# Nanobody variants against 5-carboxymethyl-2-hydroxymuconate isomerase

The target, 5-carboxymethyl-2-hydroxymuconate isomerase from Rhodospirillales: MPHCIVEYAAPLQNQINVSSLVDDLFSGMVDTGLFDPTTIKVRAVPSDHFKTGSDKQLYIHTTVKLLPGRSSQQKETLGQALMDIKAQALAGAAMLSVEVVDLSDAYFK

The starting nanobody, numbered sequentially along its chain: QLQLVESGGGLVQAGGSMRLSCAASRNFIAMIIGWHRQAPGKQRELVAKILLKKTDYADSVKGRFTISRDNTKNTVYLQMNSLKVEDTAVYYCAAARILQPFAYWGQGTQVTVSS

Structure prediction before any mutation:
């Protein structure tokens, strides 16, 4: 039941194809073999208002929320795979980050 | 669906170098990619594998072969240096999901090392 949430500075949509990035992240999550592909959800959300410590720095942050039970190594491999997919798509246009976190026990679906 | 196509094989003199390419039909960044080889009359053996930035090599090729990837081209390479007659084989590119056996295979490319 993983949720992959991409938060991006809105001007990035003029430099990259965000829909293609969503597709690539979905395929990357399938390729890890960690999930049932039918349960993967990826979405991208623009930030129209943002400020970073560098006045000219655009950013794109990705959070994966997944059911508990994966090892630290599995989560690190997932996180690095998504970082590499993002690095290819962004080609230096933004600062990149990925966080992989467990869903809480209070998760309903 | 993932399709893999090898290229770059051929005839080379012992002591020479050759680079094999494995092109994928789509992004495979999150997969384990391995080069395998099969010499006549022998079992197929894993030669090198790569997952993200981590590489691993068979003892017989360590220090001579280098696996690398270019994610912008969906391609994995095998650089083979200091080639020996014993390296003569059909080389196969293969892909696996993490913790699963290799399930996606190319057609293979012949490498022949002459003395």
């Amino acid at each position: 039941m993983p949720h992959c949430i991409v938060e991006y500075a809105a001007p990035l949509q003029n430099q990259i194809n965000v829909s293609s990035l969503v597709d690539d992240l979905f395929s990357g999550m399938v390729d890890t073999g960690l999930f049932d592909p039918t349960t993967i959800k990826v979405r991208a959300v623009p930030s129209d208002h943002f400020k970073t410590g560098s006045d000219k720095q655009l950013y794109i942050h990705t959070t994966v929320k997944l059911l508990p039970g994966r090892s630290s190594q599995q989560k690190e491999t997932l996180g690095q795979a998504l970082m590499d997919i993002k690095a290819q798509a962004l080609a230096g246009a933004a600062m990149l980050s990925v966080e992989v976190v467990d869903l809480s026990d209070a998760y309903f679906k | 669906q993932l399709q893999l196509v090898e290229s770059g094989g051929g005839l080379v003199q012992a002591g020479g170098s050759m680079r094999l390419s494995c092109a994928a039909s789509r992004n495979f960044i999150a997969m384990i990619i391995g080069w395998h080889r099969q010499a006549p009359g022998k079992q197929r053996e894993l030669v090198a594998k790569i997952l993200l930035k981590k590489t691993d090599y068979a003892d017989s090729v360590k220090g001579r072969f280098t696996i690398s990837r270019d994610n912008t081209k969906n391609t994995v390479y095998l650089q083979m240096n200091s080639l020996k007659v014993e390296d003569t084989a059909v080389y196969y590119c293969a892909a696996a999901r993490i913790l699963q056996p290799f399930a996606y295979w190319g057609q293979g490319t012949q490498v022949t090392v002459s003395s």

All structures and binding effects described here are computed, and none has been measured.

1. Problem: The starting binder's CDR1 rests I29 against target D84 and I85, and A30 against target G28, while K53 in CDR2 has no steady partner. If I29S, A30K and K53T were made, would predicted binding suffer? Solution: Yes, severely, and no reliable bound pose emerges. Serine may give up too much packing, or lysine may crowd the target helix, but the three effects cannot be separated.

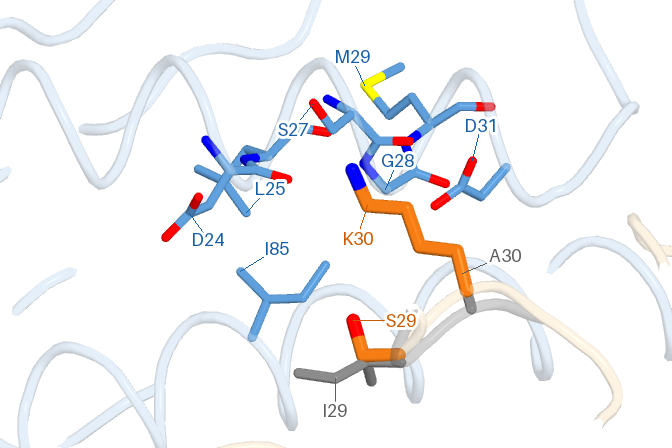
A30K and I29S overlaid on the earlier pose near target G28 and I85, with old side chains gray, new ones orange and target residues blue. Only one of the repeated predictions is pictured each time, with dashes for its possible hydrogen bonds; the text goes by what most predictions agree on, which may be fewer bonds.

2. Problem: Binder R97, in CDR3, lies against target D31 and G33. Is the R97Y variant predicted to outperform the running best, still the starting design? Solution: No, it underperforms badly and cannot be placed with confidence. A rigid, neutral ring probably suits this acidic spot less well than a flexible, positive chain.

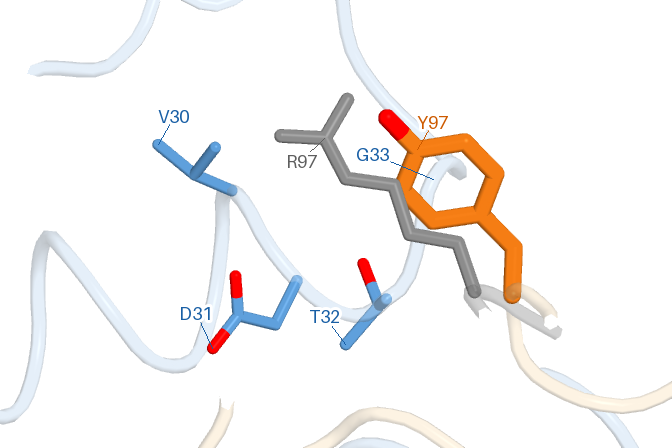
R97Y beside target D31 and G33.

3. Problem: Binder A30 meets target G28, L52 in CDR2 covers target T77, Q80 and A81, and R97 meets target D31 and G33. Would you expect A30S, L52K and R97W to destabilise the complex? Solution: Yes, it is likely much less stable, and its geometry is uncertain. Added polarity at two packing positions could be responsible, as could the bulky tryptophan.

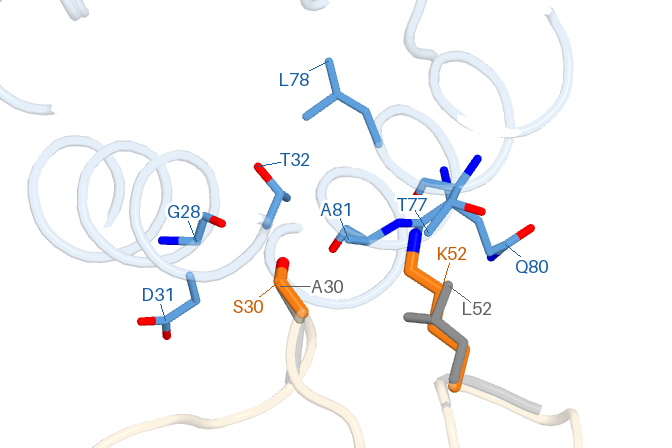
A30S and L52K overlaid on the earlier pose near target G28, T77, Q80 and A81.

4. Problem: Binder I29 touches target D84 and I85, R97 touches target D31 and G33, and I98 in CDR3 touches target T32 and T77. With I29E, R97F and I98L, would modelled binding suffer? Solution: Yes, greatly, leaving no dependable contacts to inspect. Glutamate may repel target D84, and phenylalanine removes a positive charge near target D31, though neither is tested alone.

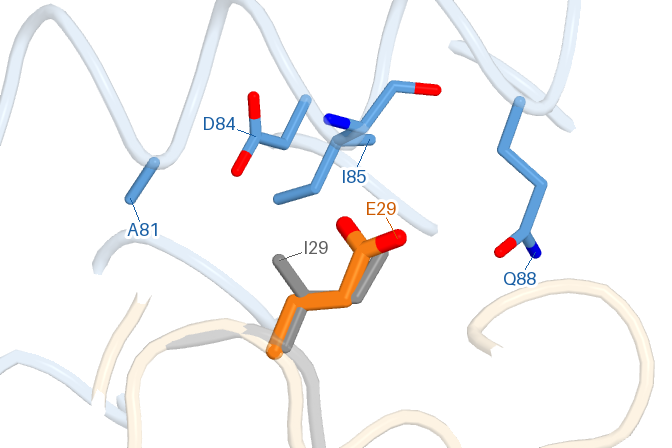
I29E overlaid on the earlier pose near target D84 and I85.

5. Problem: Binder R97 leans on target D31 and G33. Does the R97K variant outperform the running best in predicted binding? Solution: Yes, it does, and R97K is carried forward. Lysine touches the same target residues, so those contacts do not explain the gain. It may fit more easily while keeping a positive charge near the aspartate.

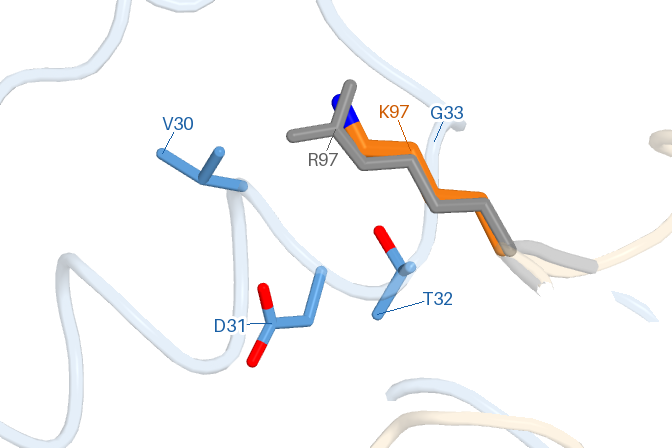
R97K beside target D31 and G33.

6. Problem: Binder L52 covers target T77, Q80 and A81. In CDR3, I98 packs against target T32 and shares a backbone hydrogen bond with it, while L99 grazes target Q74. Would you expect L52Y, I98V and L99V to destabilise the complex? Solution: Yes, a large loss is predicted, with no convincing pose. Tyrosine may be too large against the helix, or the shorter valines may loosen CDR3.

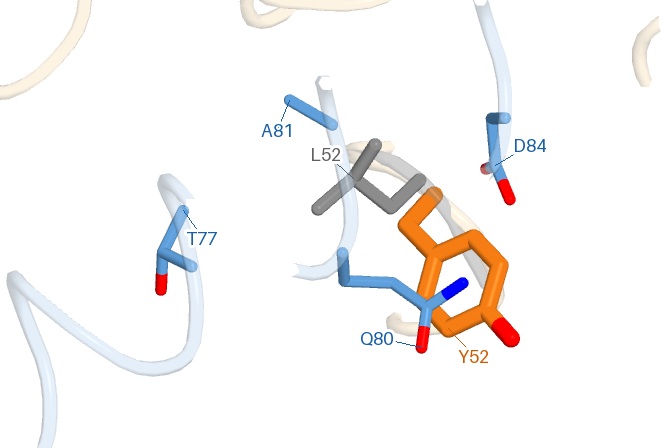
L52Y overlaid on the earlier pose near target T77, Q80 and A81.

7. Problem: Binder A30 sits against target G28. If A30S alone were made, would predicted binding suffer? Solution: Yes, heavily, and the binder finds no clear placement. Glycine lets a partner approach the helix closely, so even a small hydroxyl may be crowded there or buried without a hydrogen bond.

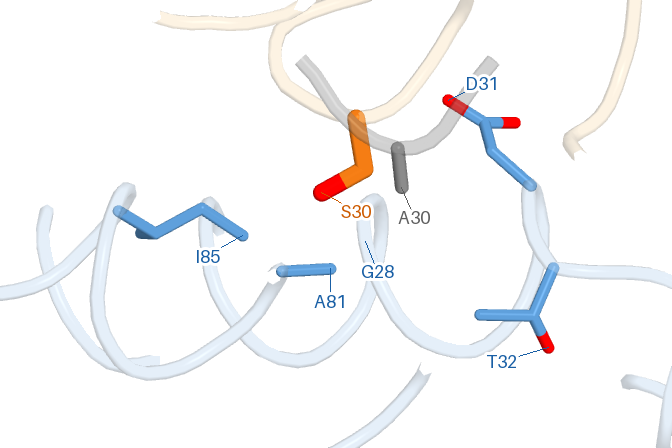
A30S beside target G28, T32 and A81.

8. Problem: Binder L51, in CDR2, only brushes target T77. Is the L51F variant expected to outperform the running best? Solution: No, it falls far behind, without a trustworthy pose. So light a contact hardly explains the loss, though the ring might disturb the loop's own packing.

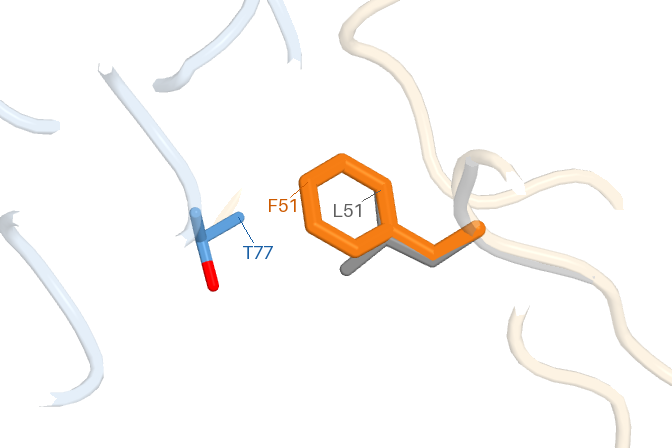
L51F overlaid on the earlier pose near target T77.

9. Problem: Binder F28 in CDR1 grazes target D31, K97 meets target D31 and G33, and I98 holds target T32 through packing and a backbone hydrogen bond. Would you expect F28I, K97R and I98L to destabilise the complex? Solution: No, stability likely stays about the same, and the running best is retained. I28 has no steady partner and R97 keeps lysine's contacts. L98 preserves the hydrogen bond and packs against target T32, L34 and T77. That broader packing may offset the return to arginine, but it is not isolated.

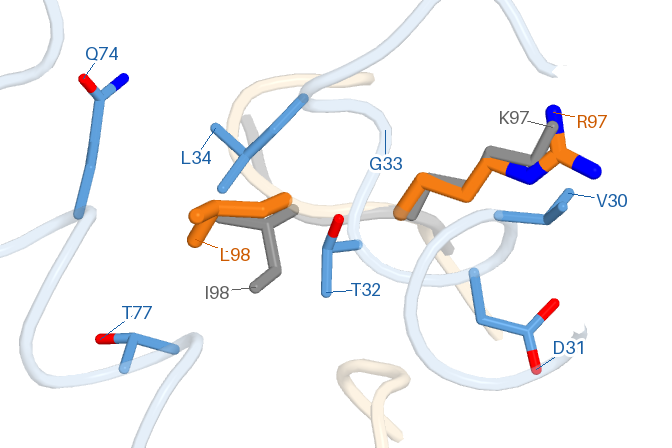
K97R and I98L beside target D31, T32, G33, L34 and T77.

10. Problem: Binder A30 faces target G28 at close range. If A30N were made, would computed binding suffer? Solution: Yes, sharply, with no well-defined complex. Asparagine, like serine, is larger and more polar than alanine, suggesting that this spot favours a small nonpolar group.

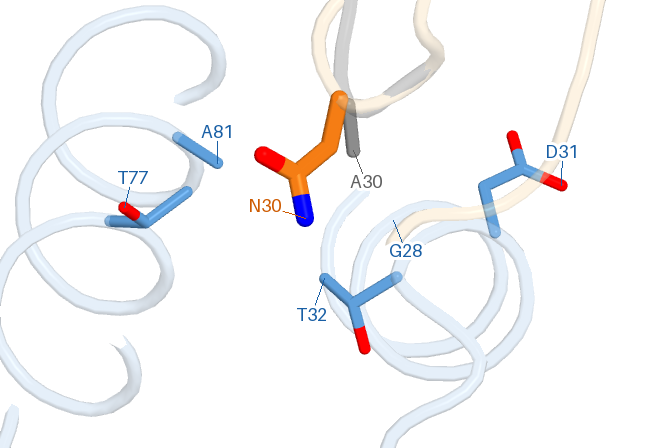
A30N overlaid on the earlier pose near target G28, D31 and T32.

11. Problem: Binder K97 rests on target D31 and G33. Does the K97L variant outperform the running best in modelled binding? Solution: No, it underperforms by a wide margin, and its contacts are unresolved. Together with the tyrosine result, this suggests that hydrophobic bulk cannot stand in for a long, positive side chain.

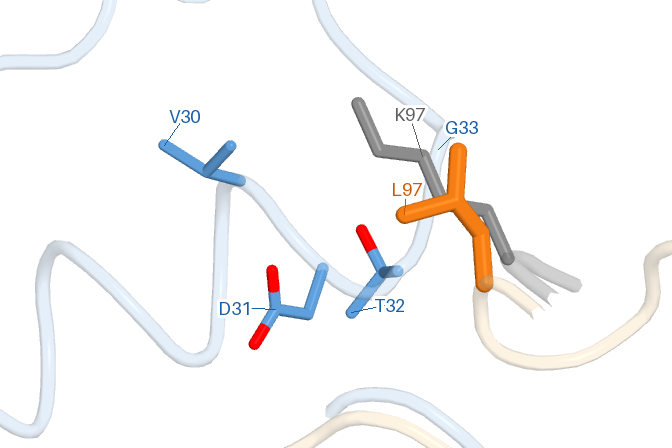
K97L beside target D31 and G33.

12. Problem: Binder K53, in CDR2, makes no lasting contact with the target. Would you expect K53R to destabilise the complex? Solution: No, the complex is likely stabilised, and K53R joins R97K in the running best. Arginine forms a salt bridge with target D84. Since the charge is unchanged, its longer reach and broad guanidinium group probably make the difference.

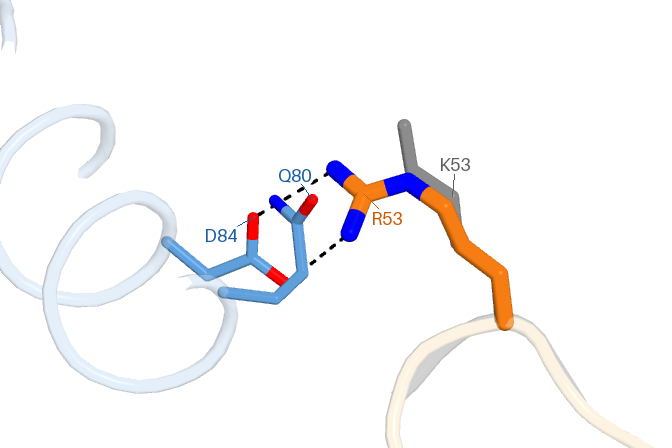
K53R beside target Q80 and D84.

13. Problem: Binder I98 packs against target T32, and their backbones share a hydrogen bond. If I98G were made, would predicted binding suffer? Solution: Yes, severely, and no pose is credible. Glycine removes the packing side chain and may leave the loop too flexible to hold the backbone bond.

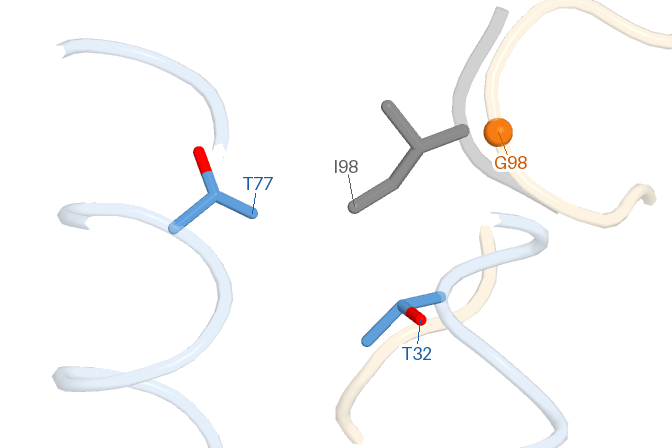
I98G beside target T32 and T77.

14. Problem: Binder M31, in CDR1, lies against target D31. Is the M31N variant predicted to outperform the running best? Solution: No, it does far worse, with no settled binding mode. Although asparagine can hydrogen bond to aspartate, it probably lacks the reach and nonpolar surface that methionine supplies here.

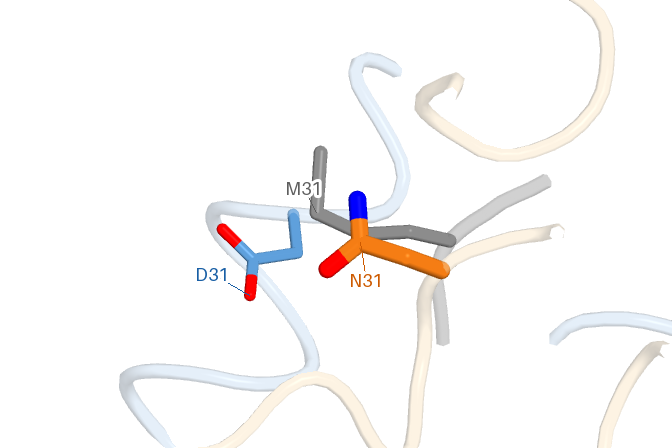
Binder M31N beside target D31.

15. Problem: Binder N27, in CDR1, lightly touches target D31 and Q88. Would you expect N27D to destabilise the complex? Solution: Yes, strong destabilisation is likely, and the placement becomes unreliable. The shape hardly changes, so repulsion from target D24 and D31 is a plausible cause.

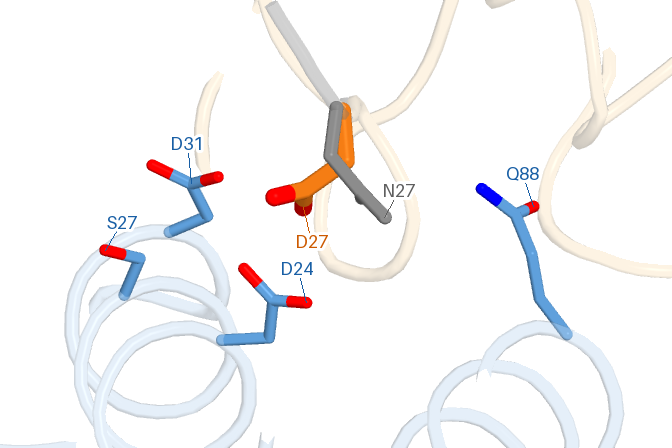
N27D overlaid on the earlier pose near target D24, D31 and Q88.

16. Problem: Binder R53 forms a salt bridge with target D84. If R53E were made, would modelled binding suffer? Solution: Yes, it would. E53 has no steady target contact. Reversing the charge removes the bridge and probably turns the side chain away from the aspartate.

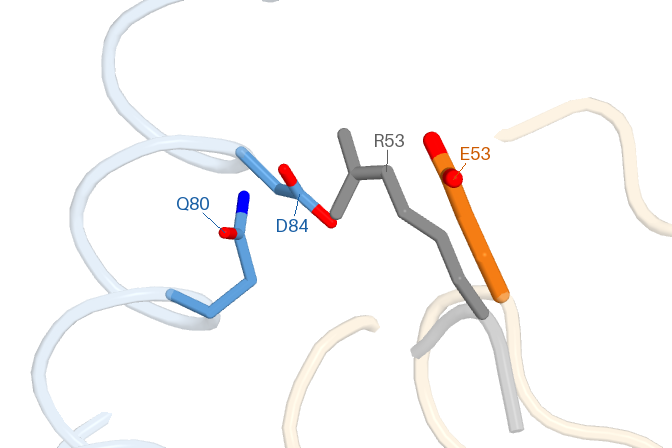
R53E beside target Q80 and D84.

17. Problem: The running best still pairs its R53 with target D84. Is the R53H variant expected to outperform it? Solution: No, it underperforms greatly and yields no reliable pose. Histidine is shorter and mostly neutral, so it probably cannot keep the bridge. The contacts do not explain why it fares worse than glutamate.

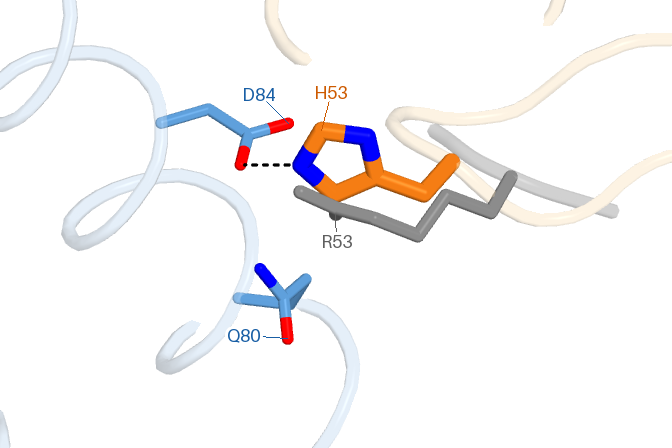
R53H beside target Q80 and D84.

18. Problem: Binder K54 in CDR2, and L99 and Q100 in CDR3, only skim target Q73, Q74 and G33, respectively. Would you expect K54E, L99Y and Q100G to destabilise the complex? Solution: No, it is likely stabilised, and all three replacements are carried forward. Y99 packs against target L34 and Q74 and makes a backbone hydrogen bond with target T32, while E54 and G100 have no steady partners. Elsewhere, binder I29 gains packing with target Q88, and binder I98 gains a backbone hydrogen bond with target D31. Binder L52 loses touch with target T77, and framework N71 loses its backbone hydrogen bond to target Q88. The ring may anchor CDR3 while glycine lets it settle, but the credit belongs to the set.

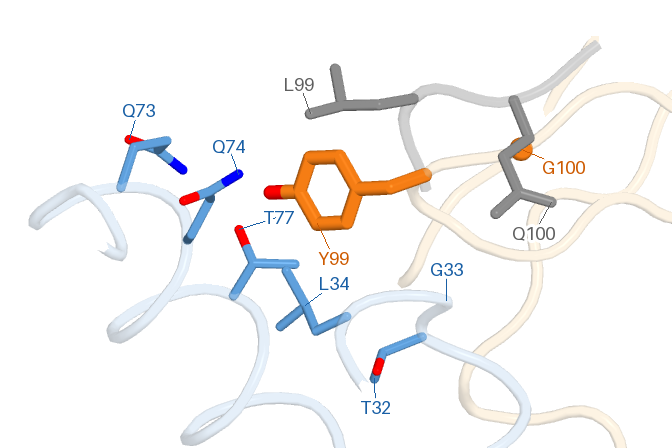
L99Y and Q100G beside target T32, G33, L34 and Q74.

19. Problem: Binder N27 now hydrogen bonds to target D24, R53 bridges to target D84, and Y99 engages target T32, L34 and Q74. If N27K, R53N and Y99S were made, would predicted binding suffer? Solution: Yes, greatly, and no clear complex emerges. The replacements probably sacrifice a hydrogen bond, a salt bridge and aromatic packing together, though the share of each is unknown.

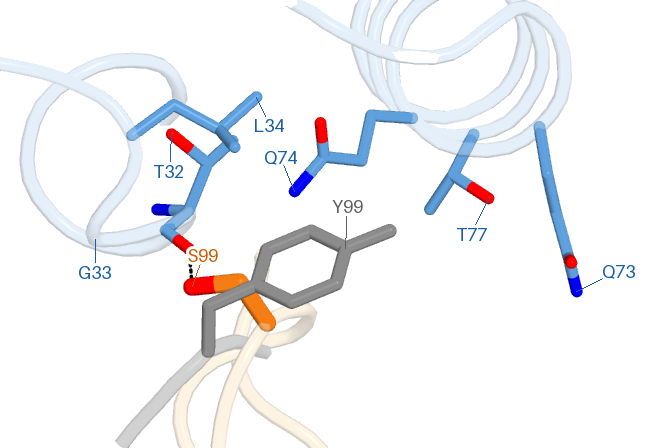
Y99S beside target T32, L34 and Q74.

The best design overall carries K53R, K54E, R97K, L99Y and Q100G. Its interface is modelled with confidence, and it is predicted to bind far better than the starting nanobody.

Its sequence: QLQLVESGGGLVQAGGSMRLSCAASRNFIAMIIGWHRQAPGKQRELVAKILLRETDYADSVKGRFTISRDNTKNTVYLQMNSLKVEDTAVYYCAAAKIYGPFAYWGQGTQVTVSS

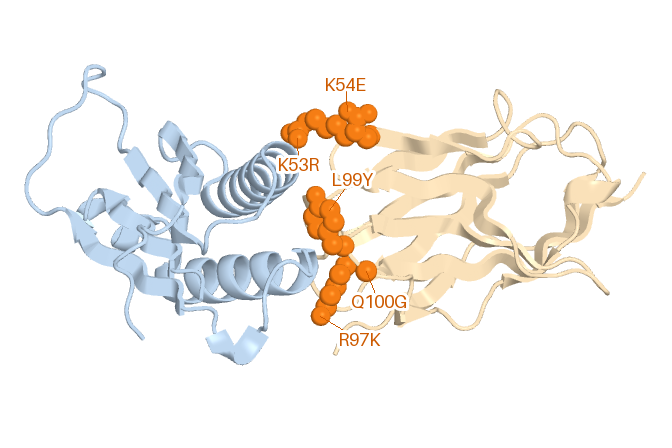
The whole final complex, with the target pale blue, the binder pale orange and side chains that differ from the start as orange spheres.

Against this target, the predictions favour positive side chains near its aspartates, combined with close nonpolar packing. Binder R26 bridges to target D31 and binder R53 to target D84. Binder position 97 does best with lysine, with arginine next. Along the target helices, the binder is best served by a small alanine at 30 and appears to benefit from hydrophobic I29, M31 and L52, although 29 and 52 are changed only in combinations. Neutral binder N27 supplies a hydrogen bond to target D24.

In CDR3, the predictions favour isoleucine, or perhaps leucine, at 98, and tyrosine at 99 in the company of E54 and G100. This arrangement pairs the binder's backbone with target D31 and T32 and extends packing to target L34 and Q74. In the binder, they disfavour acidic residues at 27 or 53, histidine at 53, larger polar residues at 30, asparagine at 31, phenylalanine at 51, uncharged bulk at 97 and glycine at 98.